# Editing a nanobody against a Bacteroidota NAD(P)-binding domain-containing protein

Target sequence: MRAVLIGGSGATGKVLVQELLKSSDFTEIVLLLRRKTFEEQPKLKQIIVDFDRLKEFEEEIRGEVAFSCLGTTRKDAGSKDAQWKVDHDLNLQFAAFAKKNEIPCFVLLSAVNADAGSKIFYNRMKGSLEQHVKALDFGQLIIVQPGGLIRPETNRLGEKIGINALRTFNRIGLFKTYEALPVATVAKAMIQSIHNRKERINIISVEDIKQLSETADQQ

Starting nanobody, numbered sequentially like the target: QVQLQESGGGLVQAGGSLRLSCAASGYSISDFPMGWYRQAPGKEREFVAAIFLNGSTNYADSVKGRFTISRDNAKNTVYLQMNSLKPEDTAVYYCAAQDIYQNGEVYWGQGTQVTVSS

A model of the two together, with the target as the first chain:
Amino acid sequence: MRAVLIGGSGATGKVLVQELLKSSDFTEIVLLLRRKTFEEQPKLKQIIVDFDRLKEFEEEIRGEVAFSCLGTTRKDAGSKDAQWKVDHDLNLQFAAFAKKNEIPCFVLLSAVNADAGSKIFYNRMKGSLEQHVKALDFGQLIIVQPGGLIRPETNRLGEKIGINALRTFNRIGLFKTYEALPVATVAKAMIQSIHNRKERINIISVEDIKQLSETADQQ
Amino acid sequence: QVQLQESGGGLVQAGGSLRLSCAASGYSISDFPMGWYRQAPGKEREFVAAIFLNGSTNYADSVKGRFTISRDNAKNTVYLQMNSLKPEDTAVYYCAAQDIYQNGEVYWGQGTQVTVSS
């Protein structure tokens, strides 16, 4: 398969690219990036894109699967409006071109509690994006809704202690809906979910992410 | 060139109903998400209702259950049925089309006044 991906330089995106490179199902991986992020590799194509001019790169948004995992934080973006422009509008523009170019499968990295009616900005932003992407009517739509993410580069003691405490509570079922997951677990689930032929639109919960990642590890 | 023209505003008593229309030209309304926004004097423009490409809808909490957005693709027109109107619904109502291919570009109509008397 040929995959096209936006957000490959982010925490989950970097790991997703590495998992795609390992997969024998993918013969070409096309990344739309602000700058070159990965070493040159046989099946990897890095396209340097001005995202304010994404329309000029529409022809690159082609293949069998599109992955949308572009995101920022309010801290890095500088404002809610700047975060919305990246996390919502840019991902939606990518999805619109993917649909226009007849990509049959779209994989959207969202979040638990995504809700377009929410008073909480982050949940409303993700929920609005989900509603718009659902309305594009992809042949297969996969919406992955992780809770907290555990980055492989996290070495700060306070962050590790907090993440480990959440993992312990999740094992006993107290916070199962919000269980923090490693970015590699999420990335594996994003790839594995493509093979799930249940319905046209599949919402992948935290528990589903765990099961899909375990299935991917057995292969 | 995309043009949006609202109509159907006016003066109505509280508890009454109005139906706003938004006629589009220069594009097909089936190609873009459509919505209604409103702006009261001295306030920021606020979201009222949206209709997405697949026909699903979303509403602001303040109008949910009273207002209904719909579209007629054959007439290239979007509607807002407003029932059980309240004085706080008094505003200029704007039709909007979001060009999802232009990174959040929004085309606005010129607006139609709705005034709800107590």
């Amino acid at each position: 398969m040929r995959a096209v991906l936006i957000g490959g330089s982010g925490a989950t995106g970097k790991v997703l690219v590495q998992e795609l490179l390992k997969s024998s199902d993918f013969t070409e991986i096309v990344l739309l990036l602000r700058r070159k992020t990965f070493e040159e590799q046989p099946k990897l194509k890095q396209i340097i894109v001005d995202f304010d001019r994404l329309k000029e790169f529409e022809e690159e948004i082609r293949g069998e699967v599109a992955f949308s995992c572009l995101g920022t934080t309010r801290k890095d973006a500088g404002s809610k409006d700047a975060q919305w422009k990246v996390d919502h509008d840019l991902n939606l523009q990518f999805a619109a071109f993917a649909k226009k170019n007849e990509i049959p499968c779209f994989v959207l990295l969202s979040a638990v509690n995504a809700d377009a009616g929410s008073k909480i900005f982050y949940n409303r932003m993700k929920g609005s994006l989900e509603q718009h992407v659902k309305a594009l009517d992809f042949g297969q739509l996969i919406i992955v809704q992780p809770g907290g993410l555990i980055r492989p580069e996290t070495n700060r003691l306070g962050e590790k202690i907090g993440i480990n405490a959440l993992r312990t509570f999740n094992r006993i079922g107290l916070f199962k809906t919000y269980e923090a997951l490693p970015v590699a677990t999420v990335a594996k689930a994003m790839i594995q979910s493509i093979h799930n032929r249940k319905e046209r639109i599949n919402i992948i919960s935290v528990e589903d992410i765990k099961q899909l990642s375990e299935t991917a590890d057995q292969q | 060139q995309v043009q949006l023209q609202e109509s159907g505003g006016g003066l109505v008593q509280a508890g009454g109903s109005l139906r706003l229309s938004c006629a589009a030209s220069g594009y097909s309304i089936s190609d873009f998400p459509m919505g209604w926004y409103r702006q009261a004097p001295g306030k920021e423009r606020e979201f009222v209702a949206a209709i997405f490409l697949n026909g699903s809808t979303n509403y602001a909490d303040s109008v949910k259950g009273r207002f209904t957005i719909s579209r007629d693709n054959a007439k290239n027109t979007v509607y807002l049925q407003m029932n059980s109107l309240k004085p706080e619904d008094t505003a200029v109502y704007y039709c909007a089309a979001q060009d999802i291919y232009q990174n959040g570009e929004v085309y606005w109509g010129q607006g139609t006044q709705v005034t709800v008397s107590s």

All structures and binding outcomes here are computed rather than measured.

## Isoleucine at 33

With isoleucine in place of Pro33 in CDR1, the target is predicted to be bound worse than by the starting design, our first running best. The proline rests against the target's His132. The mutant has no reliable pose, so the cause is uncertain.

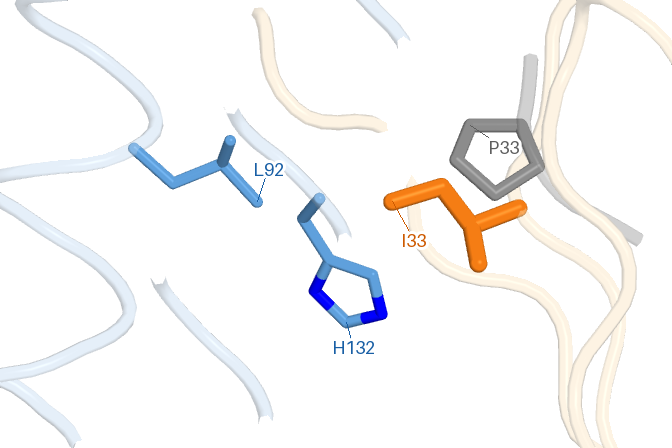
Isoleucine in place of Pro33 near target Leu92 and His132, with the old side chain gray, the new one orange and target residues blue. The close-ups each come from a single predicted structure, whose polar contacts are dashed; the discussion ignores those that don't recur across predictions.

## Methionine at 52, leucine at 100, serine at 103 and proline at 104

Judged against the running best, methionine in place of Phe52, leucine in place of Ile100, serine in place of Asn103 and proline in place of Gly104 confer greatly diminished predicted binding. Phe52 in CDR2 lies against target Gln131, His132 and Ala135, and Ile100 in CDR3 against target Leu92 and Ala96. The other two make only glancing contact. Both hydrophobic contacts may suffer, but no dependable pose emerges.

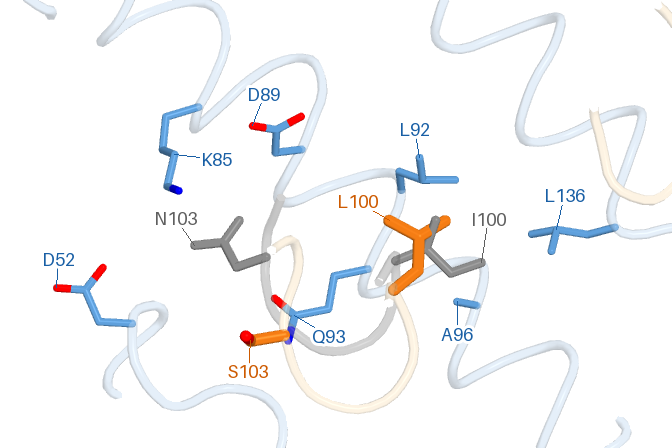
Leucine in place of Ile100 and serine in place of Asn103, overlaid on the earlier pose near target Asp89, Leu92, Gln93 and Ala96.

## Isoleucine at 53, glutamine at 54, arginine at 57 and aspartate at 101

In the mutant with isoleucine in place of Leu53, glutamine in place of Asn54, arginine in place of Thr57 and aspartate in place of Tyr101, the modelled interaction is greatly weakened. Tyr101 covers target Ala96 and Phe97, a nonpolar patch that would poorly suit a carboxylate. Yet Asn54 also touches target Ala135, and with the pose unresolved, no single edit can be blamed.

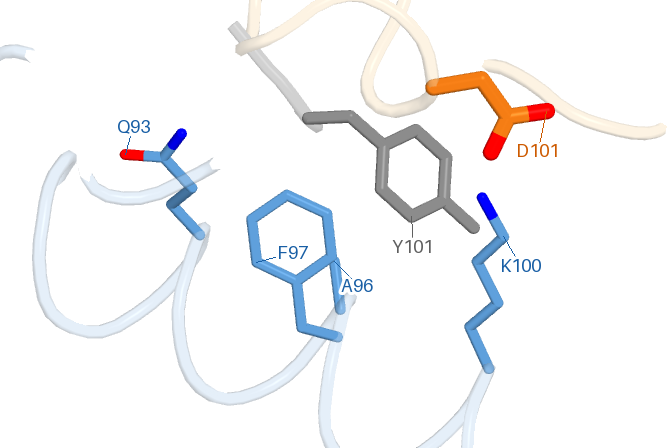
Aspartate in place of Tyr101, overlaid on the earlier pose near target Gln93, Ala96, Phe97 and Lys100.

## Alanine at 54, lysine at 100, leucine at 102 and tyrosine at 104

With alanine in place of Asn54, lysine in place of Ile100, leucine in place of Gln102 and tyrosine in place of Gly104, predicted binding falls far below the running best. The mutant cannot be placed confidently. Bringing a charge to target Leu92 and Ala96, where Ile100 sits, is one plausible cost.

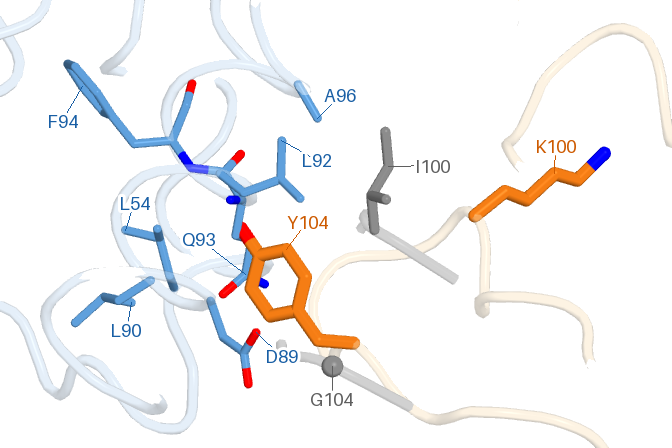
Lysine in place of Ile100 and tyrosine in place of Gly104, overlaid on the earlier pose near target Asp89, Leu92, Gln93 and Ala96.

## Methionine at 52

Against the running best, methionine in place of Phe52 alone diminishes predicted binding. No reliable pose results, but a flexible chain may be a poor substitute for a flat ring beside the target's His132.

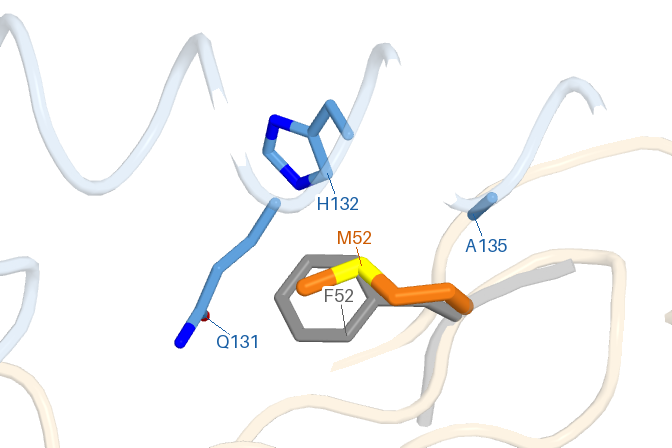
Methionine in place of Phe52 near target Gln131, His132 and Ala135.

## Asparagine at 56

In the mutant with asparagine in place of Ser56, the computed interaction is weaker than in the running best. This CDR2 serine has no lasting contact with the target and the mutant's pose is uncertain, so the contacts offer no explanation.

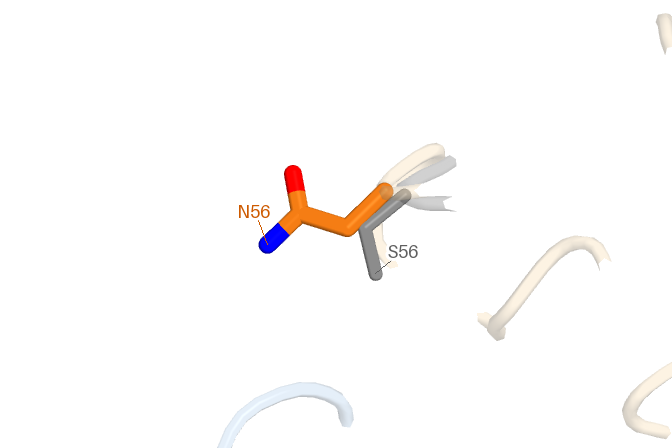
Asparagine in place of Ser56, with no target residue near enough to show.

## Isoleucine at 33, phenylalanine at 53, asparagine at 56 and leucine at 104

With isoleucine in place of Pro33, phenylalanine in place of Leu53, asparagine in place of Ser56 and leucine in place of Gly104, the target is predicted to be bound far better than by the running best. All four edits are carried forward.

The nanobody shifts on the target. Ile33 only grazes target Leu92, while Phe53 settles against target Leu136, which the leucine hardly reached. Asn56 hydrogen-bonds to the backbone of target Ala135, and Leu104 lies against target Asp89 and Gln93, where glycine offered almost nothing.

Unedited residues adjust too. Phe52 trades target Gln131 for Leu136, and Asn54 and Asn58 gain hydrogen bonds to the backbones of target Ala135 and Gln131, respectively. Tyr101 loses its backbone bond to target Gln93. No one edit can be credited, but Ile33 and Asn56 each hurt alone, so their effects appear to depend on the accompanying edits.

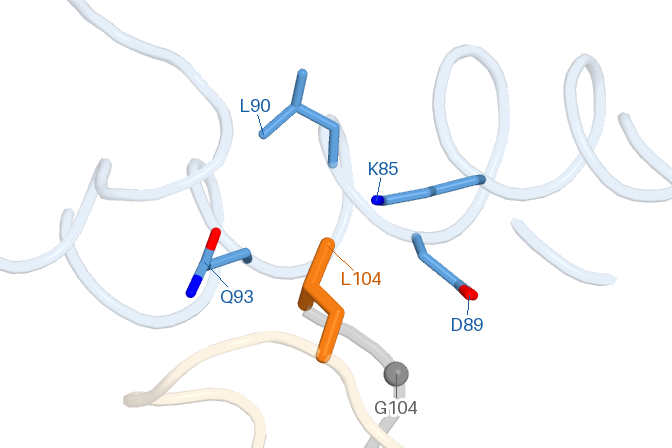
Leucine in place of Gly104 near target Lys85, Asp89, Leu90 and Gln93.

## Glycine at 102

Judged against the new running best, glycine in place of Gln102 improves predicted binding, and the edit is kept. The glutamine's packing and hydrogen bond with target Lys55 disappear, while the backbone bond to target Gln93 remains. Lost contacts do not explain a gain; perhaps glycine lets CDR3 bend with less strain.

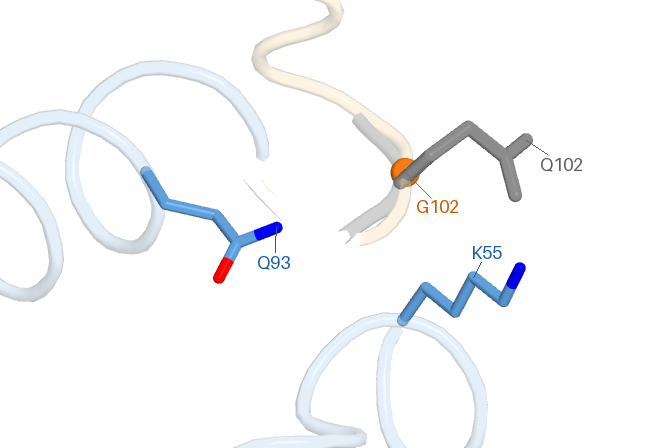
Glycine in place of Gln102 near target Lys55 and Gln93.

## Leucine at 52

In the mutant with leucine in place of Phe52, the modelled interaction is weaker than in the running best. Leucine still reaches target Ala135 and Leu136 but misses His132. That histidine also loses its packing with framework Phe47 and its hydrogen bond with Asn58. Together with the methionine result, this suggests that hydrophobicity alone cannot replace the ring.

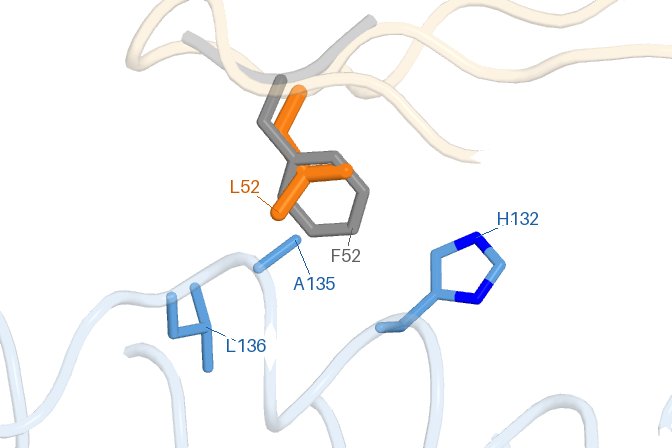
Leucine in place of Phe52 near target His132, Ala135 and Leu136.

## Arginine at 104

With arginine in place of Leu104, the target is expected to be bound better, and this mutant becomes the running best. Arginine keeps the leucine's packing against target Asp89, Leu90 and Gln93. It adds a salt bridge to target Asp52 and hydrogen bonds to target Gln93 and the backbone of target Phe51. Its long stem and charged tip probably suit a site that is part nonpolar and part acidic.

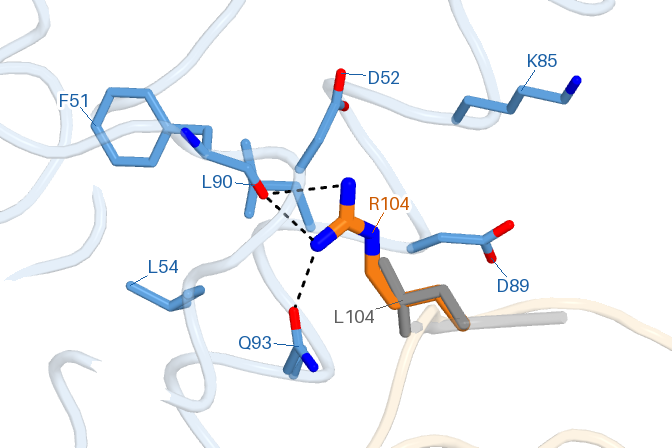
Arginine in place of Leu104 near target Phe51, Asp52, Asp89, Leu90 and Gln93.

## Isoleucine at 58

Compared with the running best, isoleucine in place of Asn58 confers little change in predicted binding, and asparagine stays. Hydrogen bonds to target His132 and the backbone of target Gln131 give way to packing against both residues and target Ala135. The added nonpolar contact may offset the lost bonds.

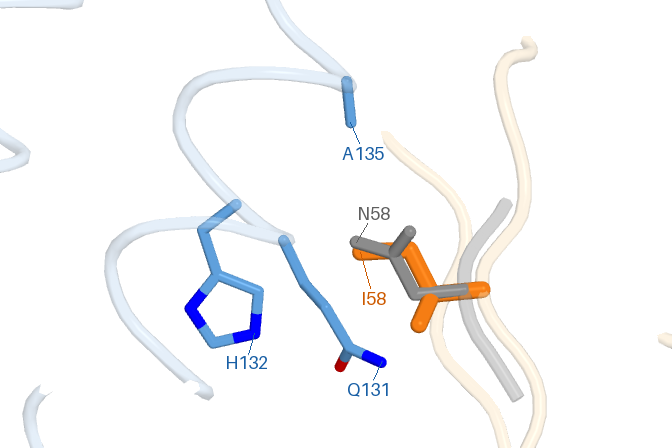
Isoleucine in place of Asn58 near target Gln131, His132 and Ala135.

## Serine at 52, phenylalanine at 54, threonine at 100 and tyrosine at 104

In the mutant with serine in place of Phe52, phenylalanine in place of Asn54, threonine in place of Ile100 and tyrosine in place of Arg104, the computed interaction is far weaker than in the running best. No trustworthy pose remains. The edits remove the ring beside target His132, the amide beside target Ala135, nonpolar bulk beside target Leu92 and the charge facing target Asp52. Any of these could contribute.

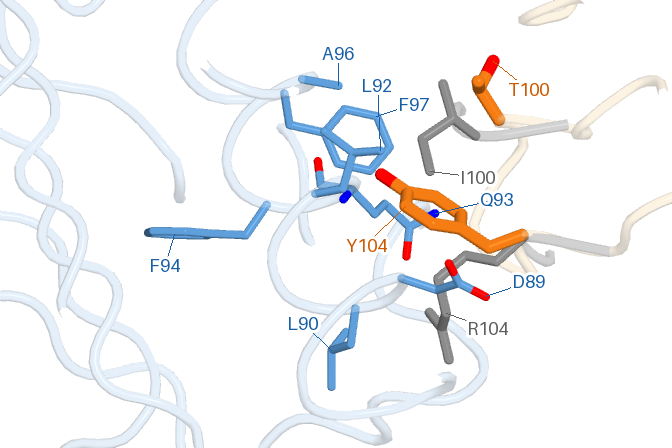
Tyrosine in place of Arg104 and threonine in place of Ile100, overlaid on the earlier pose near target Asp89, Leu92, Gln93 and Ala96.

## Leucine at 33, 52 and 100, and lysine at 56

With leucine in place of Ile33, Phe52 and Ile100, and lysine in place of Asn56, predicted binding is far worse than for the running best, and the pose is uncertain. Leu52 is already unfavorable alone. Losing the Asn56 amide beside target Ala135, or reshaping the side chain against target Leu92 and Ala96, may add to that cost.

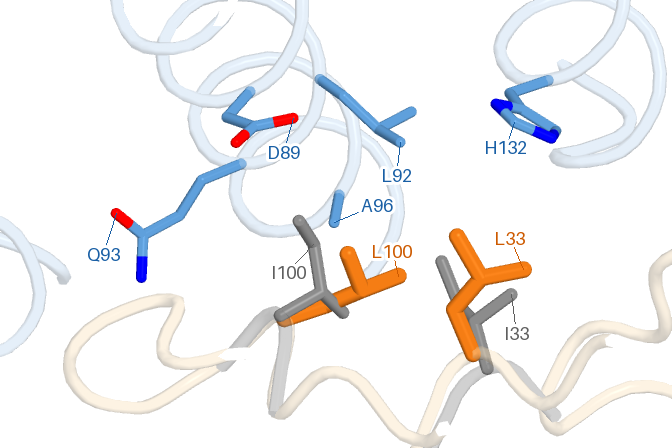
Leucine in place of Ile100 and Ile33 near target Leu92, Gln93, Ala96 and His132.

## Histidine at 53, leucine at 56, lysine at 101 and glycine at 104

Judged against the running best, histidine in place of Phe53, leucine in place of Asn56, lysine in place of Tyr101 and glycine in place of Arg104 greatly diminish predicted binding. Glycine cannot form the salt bridge, lysine may be repelled by the target's Lys100, and the CDR2 edits alter the side chains meeting target Ala135 and Leu136. Without a settled pose, these remain possibilities.

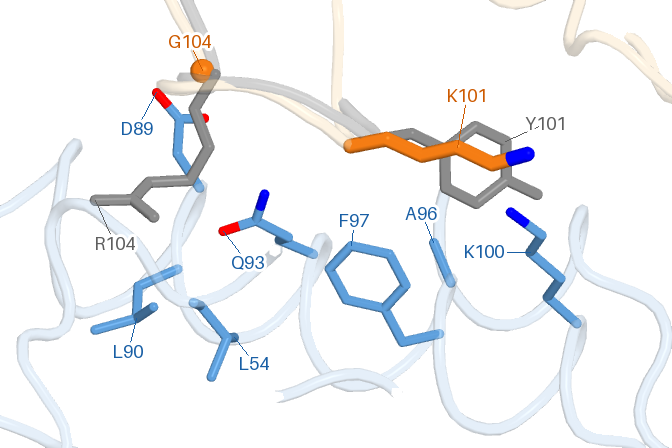
Glycine in place of Arg104 and lysine in place of Tyr101, overlaid on the earlier pose near target Asp89, Gln93, Phe97 and Lys100.

## Arginine at 59

In the mutant with arginine in place of Tyr59, the modelled interaction is roughly preserved, and the running best stands. Both side chains merely brush target Gln131, so this CDR2 position probably contributes little.

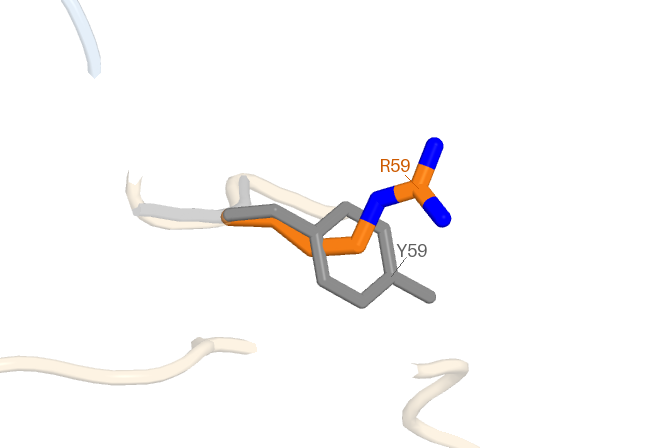
Arginine in place of Tyr59, with no target residue near enough to show.

## What the target wants from a binder

The best design overall carries Ile33, Phe53, Asn56, Gly102 and Arg104. It has a confidently modelled interface and is predicted to bind far better than the starting nanobody.

Final sequence: QVQLQESGGGLVQAGGSLRLSCAASGYSISDFIMGWYRQAPGKEREFVAAIFFNGNTNYADSVKGRFTISRDNAKNTVYLQMNSLKPEDTAVYYCAAQDIYGNREVYWGQGTQVTVSS

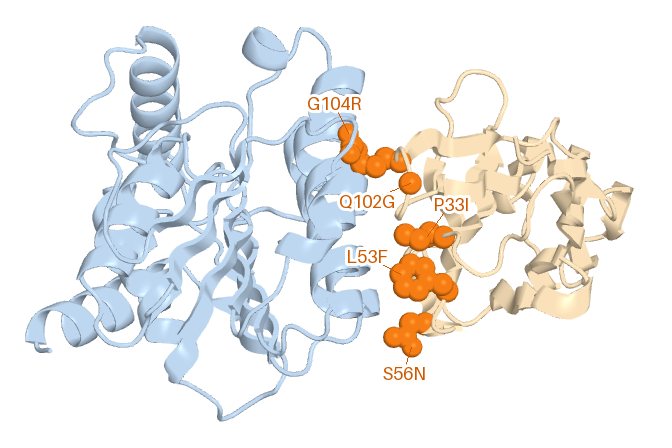
The final complex, with the target pale blue, the binder pale orange and the side chains that differ from the start as orange spheres.

The predictions favor a binder that holds two helical patches. At target Gln131 to Leu136, they favor a ring at binder position 52, supported by Phe47 and Phe53, with Asn54 and Asn56 bonding to the backbone of target Ala135. Position 58 accepts asparagine or isoleucine, and 59 tyrosine or arginine.

At target Asp89 to Lys100, the favored design lays Ile100 and Tyr101 over the nonpolar surface and bonds Gln98 to target Asp89, though none of these binder residues is tested alone. Glycine is preferred to glutamine at 102, and arginine, reaching target Asp52, to leucine at 104.

The predictions argue against methionine or leucine at 52, and against introducing Ile33 or Asn56 alone into the starting design. Charges at binder positions 100 and 101 also look risky, although that evidence comes only from mutants with several edits.